The target is glutaminyl-peptide cyclotransferase from Alphaproteobacteria, an enzyme that turns an N-terminal glutamine into pyroglutamate; the chain used here may be one domain of it. The binder is a nanobody, a single antibody domain that meets its target mainly through three loops, CDR1, CDR2 and CDR3.

Target sequence: MALALPAAAPQTPPATPVAAPAPPPVEKPILVHSYPHDSTAFTEGLLIADGALYESTGREGQSVIRQVDLTSGKTLRQATVPDGLFGEGIVAWGPELRSVTWHGGRGFRWSRPGLKKLGEWKYAGEGWAMTDDGHQIILSDGTSRLRFLNPATMAVARTLDVTVNGRPLKYLNELEYIDGQIWANVWMTPYIVRIDPGSGEVKGVVDLSELVARAGVTDRDSVANGIAYDRAKHRIFVTGKNWPELYEIRLNSSVR

Starting nanobody: QVQLVESGGGLVQAGGSLRLSCVVSGSIDLNSEIGWYRQAPGKQRELVAAIHSVGITKYVDSVKGRFTISKDNAKKTVYLQMNSLKPEDTADYFCNLRNSLSGRREVWGQGTQVTVSS

Co-folded model of the target and the binder:
Amino acid sequence: MALALPAAAPQTPPATPVAAPAPPPVEKPILVHSYPHDSTAFTEGLLIADGALYESTGREGQSVIRQVDLTSGKTLRQATVPDGLFGEGIVAWGPELRSVTWHGGRGFRWSRPGLKKLGEWKYAGEGWAMTDDGHQIILSDGTSRLRFLNPATMAVARTLDVTVNGRPLKYLNELEYIDGQIWANVWMTPYIVRIDPGSGEVKGVVDLSELVARAGVTDRDSVANGIAYDRAKHRIFVTGKNWPELYEIRLNSSVR
Amino acid sequence: QVQLVESGGGLVQAGGSLRLSCVVSGSIDLNSEIGWYRQAPGKQRELVAAIHSVGITKYVDSVKGRFTISKDNAKKTVYLQMNSLKPEDTADYFCNLRNSLSGRREVWGQGTQVTVSS
Repeated sequence: MALALPAAAPQTPPATPVAAPAPPPVEKPILVHSYPHDSTAFTEGLLIADGALYESTGREGQSVIRQVDLTSGKTLRQATVPDGLFGEGIVAWGPELRSVTWHGGRGFRWSRPGLKKLGEWKYAGEGWAMTDDGHQIILSDGTSRLRFLNPATMAVARTLDVTVNGRPLKYLNELEYIDGQIWANVWMTPYIVRIDPGSGEVKGVVDLSELVARAGVTDRDSVANGIAYDRAKHRIFVTGKNWPELYEIRLNSSVR
Repeated sequence: QVQLVESGGGLVQAGGSLRLSCVVSGSIDLNSEIGWYRQAPGKQRELVAAIHSVGITKYVDSVKGRFTISKDNAKKTVYLQMNSLKPEDTADYFCNLRNSLSGRREVWGQGTQVTVSS
């Protein structure tokens, strides 16, 4: 009588297999132009704000925040990072630059363009780099997690787990926000990744290996680091620690 | 110090699949990239796919969507899953390890033959 039990149980159809997402495309950028870069600069942060190029450099006792003339590579003004701390990334927010340091959870606020220290702020753990999406400040710390900070309080408002090919991508370093994506140097690699700020998925990879070779540096610490975007002119610049040049680039890809 | 041992090659009909394995012995560093290269008779050796220690992958256009490179860190093994094989995929396949920044300390495996019959 109850012989229909196997057939009477409603079966959901077997789930259609979902195709694995394609790996992010990798492309080498087009070199548009080379500019001089101070080969003694241990670049930890790079940005353009209101047409001016700013750079933050590292190494204990040697760290500065500076405005740099793009064409000549010369320093126009600078400030010393306090207490011999190892300087890390910077972000522009309103009339300020804000900076982080590698250890100790100490950040600083600077007037822009005057580069006068305005105050300090604190954060947990390490600080590597910062950028902003126009609403929140984004902080990297070498992990696969980005922190989004409320710019009024600098408190963490949310985090984003970054993945490539379904796995955490560590070593997120210098940051820039370009056309709705977070661009990040991946420490100790020639790669910049383009990250979707909603999902944390890497959508594309910019392979700097030819520019690394062109830079000609041999020290293992002189890695690619530093991405600046001139939003008004749609110009992208990259450099590295102790590199003798800063490169203007563009992508071939039609997808941004 | 580092050695690479390939396996998994063989004869397969067009449309078939194979999985190549590259077992790594020795220590590798953060900057390591492990790649599969292939060389058909009379042709130059070409990159097929590579995976960086950080997880970023690269593929030559002719294999995109058909081949997948992956790694198993516990087994120190890099795999190349080759699907929808074509006769033009016939080649010797070599595993390679290189430093992604300098290219120094490049290491090659002995290779494994893949033959795709029509």

Residues are numbered sequentially along each chain, not by an antibody scheme.

The site on the target is built from strands and the loops beside them. Leu169, Tyr171, Val186, Trp187 and Met188 offer greasy and aromatic surface, with Thr189, Pro190 and Tyr191 alongside. Pro23 and Val26 lie on another loop. Polar and charged features are scattered among them: Asn165, Asp207 and Arg220.

Every structure and every outcome below was computed, not measured, so whether any of these designs really binds is unknown. Each step tries one or two substitutions on the incumbent, the best design so far.

### Step 1: Val54Leu

Val54 sits in the binder's CDR2, where its small side chain nestles among the target's Leu169, Tyr171, Val186 and Thr189. Leucine is just as greasy but one carbon larger.

The Val54Leu variant's predicted affinity for the target decreases sharply, and the incumbent stays. The model offers no pose worth trusting, so the new contacts can't be read. A likely reason is size: the space around Val54 may be too snug for a larger side chain.

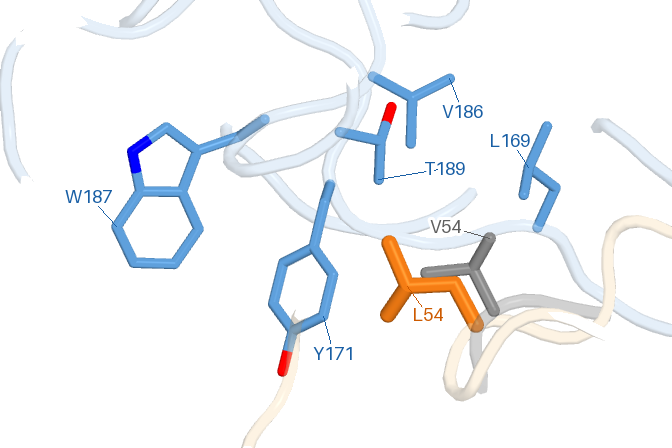
Val54Leu, with the old side chain in gray, the new one in orange and the target's Leu169, Tyr171, Val186, Trp187 and Thr189 in blue. Throughout, dashed lines are the polar contacts of just the one model drawn; the text follows the consensus of the predictions, so the two can differ.

### Step 2: Val54Ile + Gly55Ile

Here position 54 receives isoleucine, again one carbon larger than valine. Its neighbor Gly55 has no side chain, and its backbone hydrogen-bonds to the target's Asn165. Isoleucine puts a branched, greasy side chain there.

What Val54Ile + Gly55Ile does to binding, relative to the incumbent, is predicted to be a large reduction. The incumbent is kept. Once more the predicted pose is too uncertain to interpret. Added bulk at two adjacent positions is a plausible cause, but the pair can't show which one matters more.

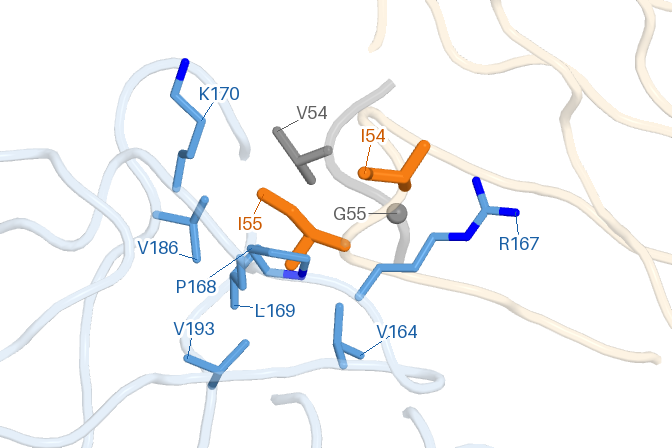
Val54Ile + Gly55Ile laid onto the earlier design's pose, near the target's Val164, Arg167, Pro168, Leu169, Lys170, Val186 and Val193.

### Step 3: Lys58Thr + Tyr59Phe

Both residues are at the far end of CDR2. Lys58 lies against the target's Val26 and forms a salt bridge with Asp207, while Tyr59 rests on Pro23. Threonine is shorter and uncharged; phenylalanine keeps the aromatic ring but drops the hydroxyl.

Per the model, binding after Lys58Thr + Tyr59Phe moves steeply downward relative to the incumbent, which remains in place. There is no reliable pose to examine. Threonine cannot form the salt bridge with Asp207, which probably hurts, though the share due to Tyr59Phe is unknown.

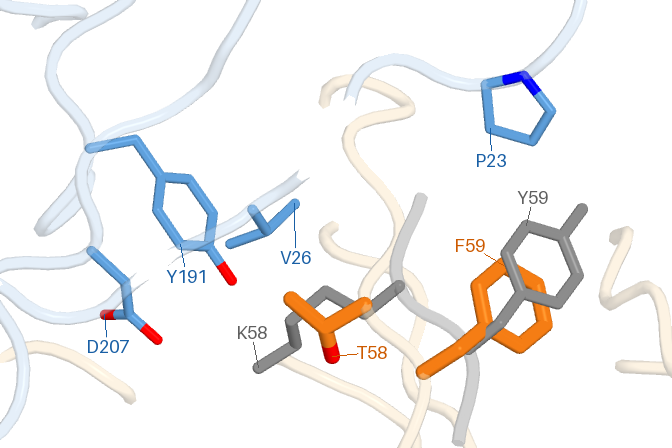
Lys58Thr + Tyr59Phe beside the target's Pro23, Val26, Tyr191 and Asp207.

### Step 4: Leu30Ser + Leu101Ile

Leu30 in CDR1 and Leu101 in CDR3 both lean on the target's Met188, and Leu101 also reaches Thr189. Serine is small and polar; isoleucine is a rearranged leucine of the same size.

The Leu30Ser + Leu101Ile variant's affinity for the target is predicted to be maintained, and the incumbent is not replaced. Ser30 has no lasting contact with the target, whereas Ile101 still touches Met188 and Thr189. Isoleucine's similar size and greasiness probably help preserve that contact.

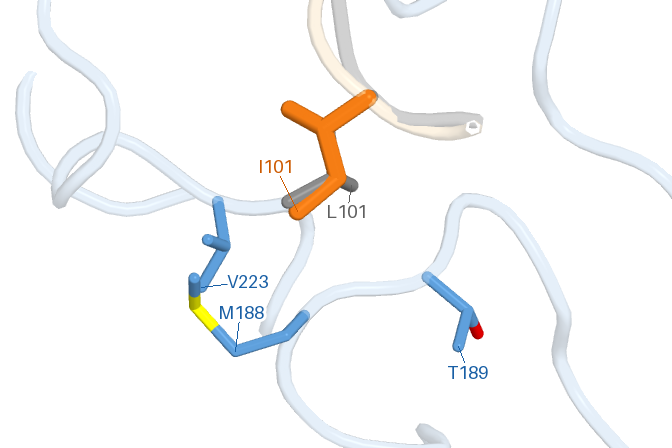
Leu101Ile, with the old binder laid onto the new pose, near the target's Met188, Thr189 and Val223.

### Step 5: Arg105Asn

Arg105 belongs to CDR3 but makes no stable contact with the target. Asparagine is shorter and trades the positive charge for a neutral polar group.

What Arg105Asn does to binding, relative to the incumbent, is predicted to be an improvement. The variant becomes the new incumbent. Asn105 doesn't settle against the target either, so the contacts leave the gain unexplained.

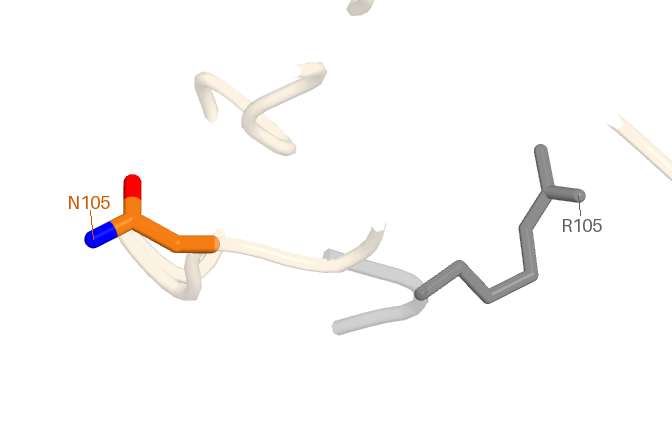
Arg105Asn, with the old binder laid onto the new pose and no target residue close enough to be drawn.

### Step 6: His52Ile + Thr57Ala

Both positions are in CDR2. His52 sits against the target's Thr189 and Tyr191, and Thr57 hydrogen-bonds to Asn165. Isoleucine swaps a polar ring for a greasy chain; alanine removes threonine's hydroxyl.

Per the model, binding after His52Ile + Thr57Ala moves far downward relative to the incumbent, which carries on unchanged. The binder shifts on the target. Ile52 now touches Val26 and Tyr191, Ala57 only grazes Pro23, and Val54 loses Tyr171 and Thr189. Alanine's side chain cannot hydrogen-bond to Asn165, a likely part of the loss, but the two substitutions aren't separated.

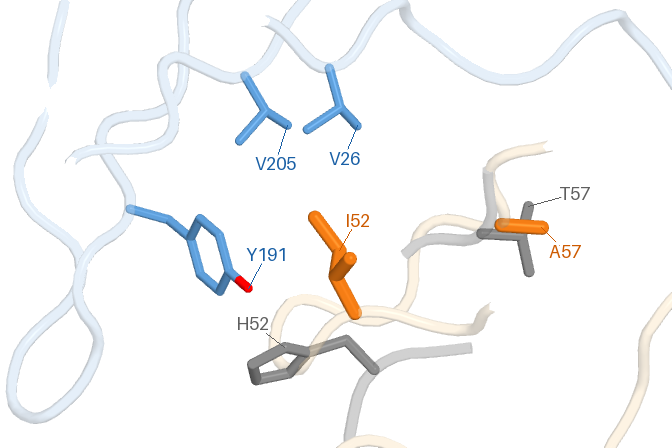
His52Ile + Thr57Ala, with the old binder laid onto the new pose, near the target's Val26, Tyr191 and Val205.

### Step 7: Asp29Gly

Asp29 is in CDR1. In the incumbent's model, this negatively charged residue has no persistent contact with the target. Glycine removes the side chain altogether.

The Asp29Gly variant's affinity for the target is predicted to hold steady, so the incumbent stays. Gly29 makes no stable contact either. With little interaction to lose, a neutral result is reasonable.

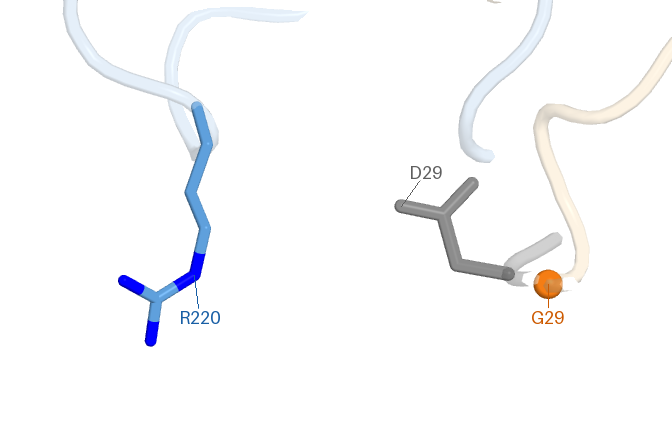
Asp29Gly, with the target's Arg220 nearby.

### Step 8: Ile56Val

Ile56, in CDR2, presses against the target's Tyr191 and Val205. Valine has the same branched, greasy character with one carbon less.

What Ile56Val does to binding, relative to the incumbent, is predicted to be a large reduction, and the incumbent is retained. Val56 still reaches Tyr191 and Val205, but the neighboring Lys58 loses its contact with Val26 and its hydrogen bond to Tyr191. The smaller side chain may fill the site less well and leave that neighbor less settled.

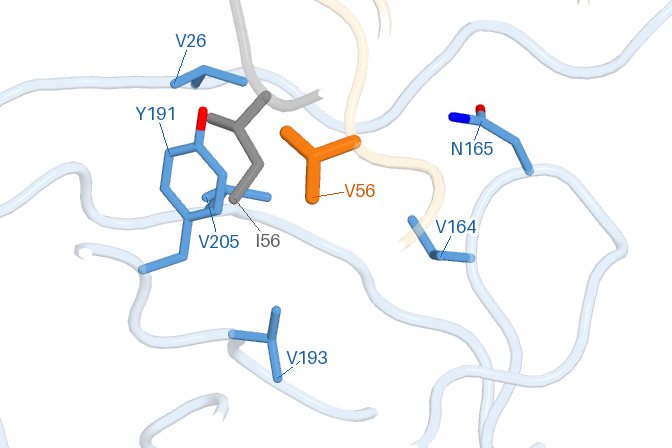
Ile56Val among the target's Val26, Val164, Asn165, Tyr191, Val193 and Val205.

### Step 9: Tyr59Val

Tyr59, at the end of CDR2, lays its aromatic side chain on the target's Pro23. Valine is greasy too, but much smaller and not aromatic.

Per the model, binding after Tyr59Val moves downward relative to the incumbent, which keeps its place. Val59 finds no lasting contact, and Lys58 again loses its hydrogen bond to Tyr191. Valine is probably too small to replace the ring's contact with Pro23.

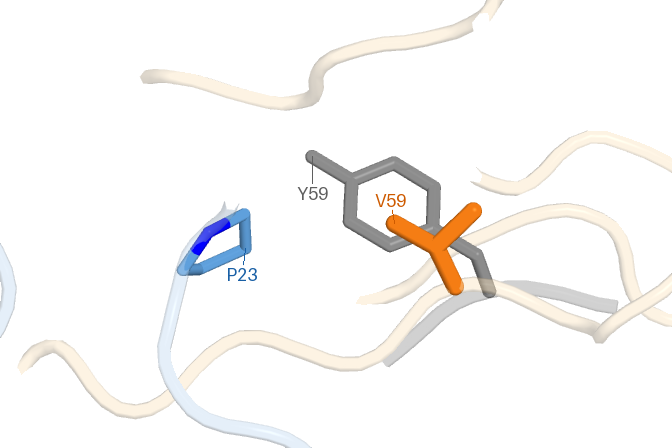
Tyr59Val beside the target's Pro23.

### Step 10: Leu30Tyr + Asn99Leu

In the incumbent, Leu30 of CDR1 touches the target's Tyr171, Trp187 and Met188. Asn99, in CDR3, has no steady partner there. Tyrosine brings a large ring with a hydroxyl; leucine makes position 99 greasy.

The Leu30Tyr + Asn99Leu variant's affinity for the target is predicted to decrease, and the incumbent is not displaced. Tyr30 contacts and hydrogen-bonds to Tyr171 but gives up Trp187 and Met188, while Leu99 gains nothing. The new hydrogen bond may not repay the lost greasy contacts, though the pair leaves each substitution's share open.

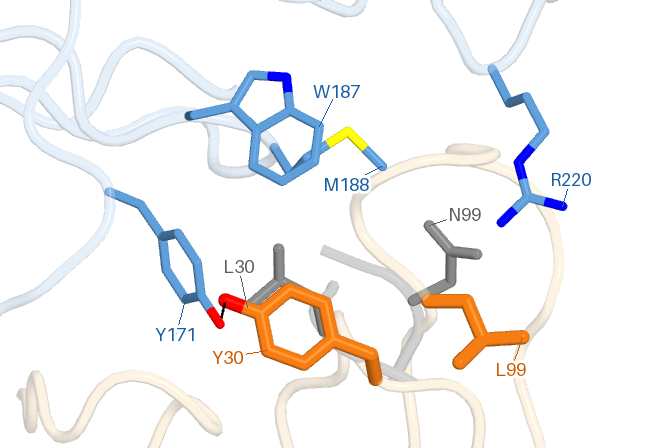
Leu30Tyr + Asn99Leu near the target's Tyr171, Trp187, Met188 and Arg220.

### Step 11: Thr57Gly

Thr57 returns, this time alone. Its hydrogen bond to the target's Asn165 is the contact at stake, and glycine has no side chain to offer.

What Thr57Gly does to binding, relative to the incumbent, is predicted to be a large reduction. The incumbent stands. The binder shifts, leaving Gly57 just brushing Val26. Gly55's backbone hydrogen bond to Asn165 disappears, as do Lys58's to Tyr191 and Leu101's contact with Met188. Losing threonine's hydrogen-bonding side chain is the likeliest trigger.

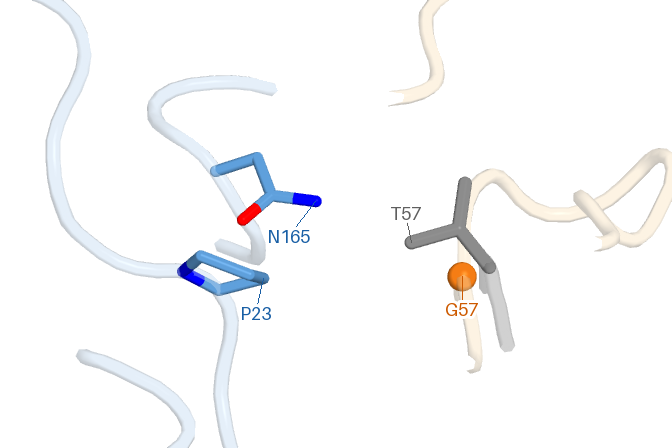
Thr57Gly near the target's Pro23 and Asn165.

### Step 12: Leu30Ile + Ser32Glu

Leu30 still touches the target's Tyr171, Trp187 and Met188. Ser32, also in CDR1, has no stable contact. Isoleucine keeps position 30 greasy and the same size, while glutamate adds a negative charge at 32.

Per the model, binding after Leu30Ile + Ser32Glu moves upward relative to the incumbent, and this variant takes over that role. Ile30 retains Trp187 and Met188, Glu32 makes no steady contact, and the binder's Ser100 now meets Pro190. That added contact may help, but the gain can't be assigned to either substitution.

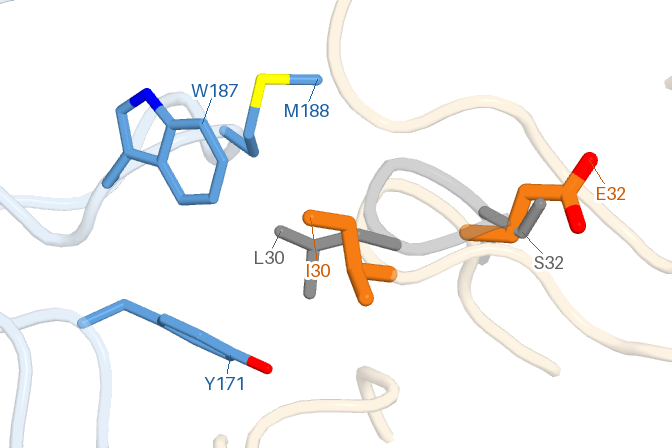
Leu30Ile + Ser32Glu near the target's Tyr171, Trp187 and Met188.

### Step 13: Asp29Trp + Asn31Trp

In the new incumbent's model, Asp29 forms a salt bridge with the target's Arg220, and Asn31 lightly touches Met188 and Arg220. Tryptophan at both CDR1 positions brings two large, uncharged aromatic side chains.

The Asp29Trp + Asn31Trp variant's affinity for the target is predicted to decrease sharply, leaving the incumbent in place. Trp31 gains a firmer contact with Met188, but Trp29 has no stable contact. The lost salt bridge may contribute; Asp29Gly cost little earlier, but in a model where that bridge was absent.

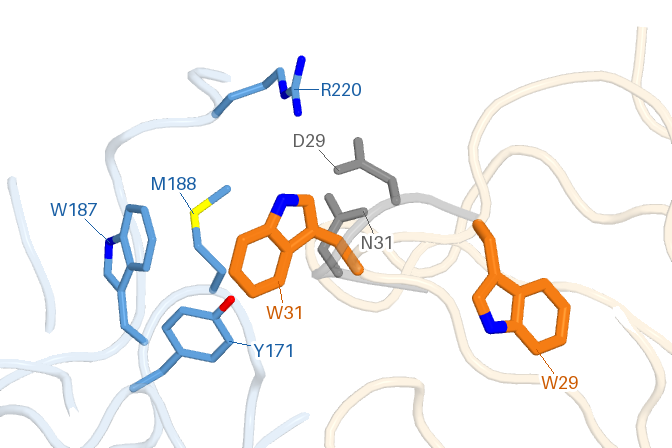
Asp29Trp + Asn31Trp near the target's Tyr171, Trp187, Met188 and Arg220.

### Step 14: Asn31Ser + Glu106Leu

Asn31 has only its light touch on the target's Met188 and Arg220, and Glu106 in CDR3 has no steady contact. Serine is a smaller polar residue; leucine replaces a negative charge with a greasy side chain.

What Asn31Ser + Glu106Leu does to binding, relative to the incumbent, is predicted to be an improvement, so this variant becomes the incumbent. Ser31 keeps the same light touch and Leu106 stays clear of the target. The backbone of Lys71, a framework residue, now hydrogen-bonds to Arg167. That could help, but the direct contacts don't show which substitution is responsible.

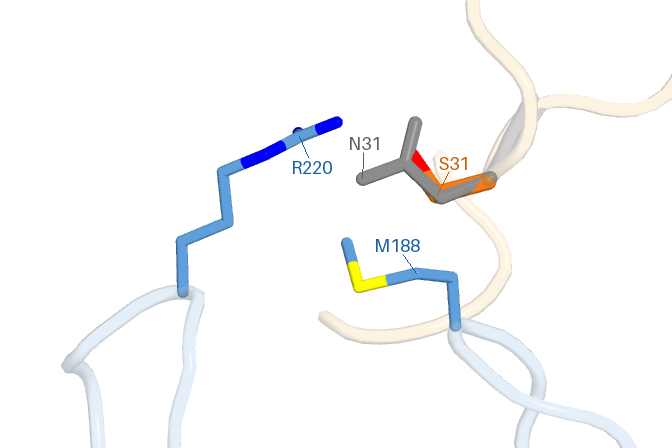
Asn31Ser near the target's Met188 and Arg220.

### What this target wants from a binder

The overall best is the design from step 14, carrying Leu30Ile, Asn31Ser, Ser32Glu, Arg105Asn and Glu106Leu. It is predicted to bind far better than the starting nanobody, with a confidently modelled interface.

Final nanobody: QVQLVESGGGLVQAGGSLRLSCVVSGSIDISEEIGWYRQAPGKQRELVAAIHSVGITKYVDSVKGRFTISKDNAKKTVYLQMNSLKPEDTADYFCNLRNSLSGRNLVWGQGTQVTVSS

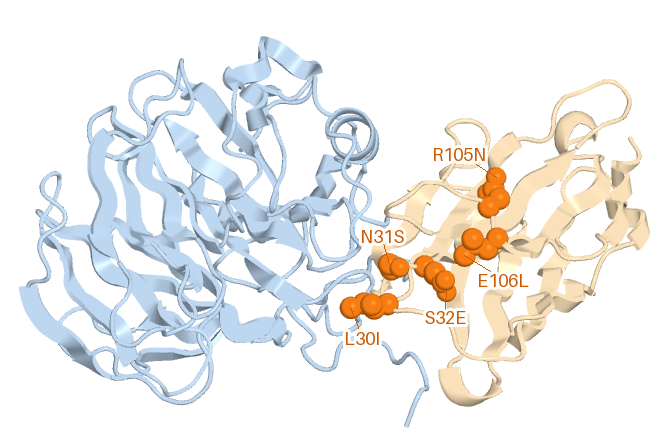
The whole final complex, with the target in pale blue, the binder in pale orange and the side chains that differ from the start as orange spheres.

The predictions favor leaving CDR2 largely alone. They support a small, greasy valine at 54, since leucine fails alone and isoleucine fails alongside Gly55Ile. Position 55 is best left as glycine, with its backbone bonded to Asn165, though its replacement was never tried alone. Position 56 favors isoleucine's full size over valine. Position 57 needs a side chain that can hydrogen-bond to Asn165, as threonine does; avoid glycine, and probably alanine.

An aromatic side chain suits 59, against Pro23, and valine is a poor substitute. Keeping His52 and Lys58 looks prudent, but each was changed only with a partner.

CDR1 has more freedom. Position 30 accepts a greasy isoleucine touching Trp187 and Met188; serine appears tolerable and tyrosine less suitable, all judged from paired substitutions. Avoid tryptophan at 29 and 31 together. Asp29 can pair with Arg220, although glycine was neutral in an earlier background.

In CDR3, a greasy residue at 101 suits Met188 and Thr189. Asparagine at 105 is favored over arginine, even without a contact to explain it. Glutamate at 32 and leucine at 106 belong to improved pairs, so their own value remains unsettled.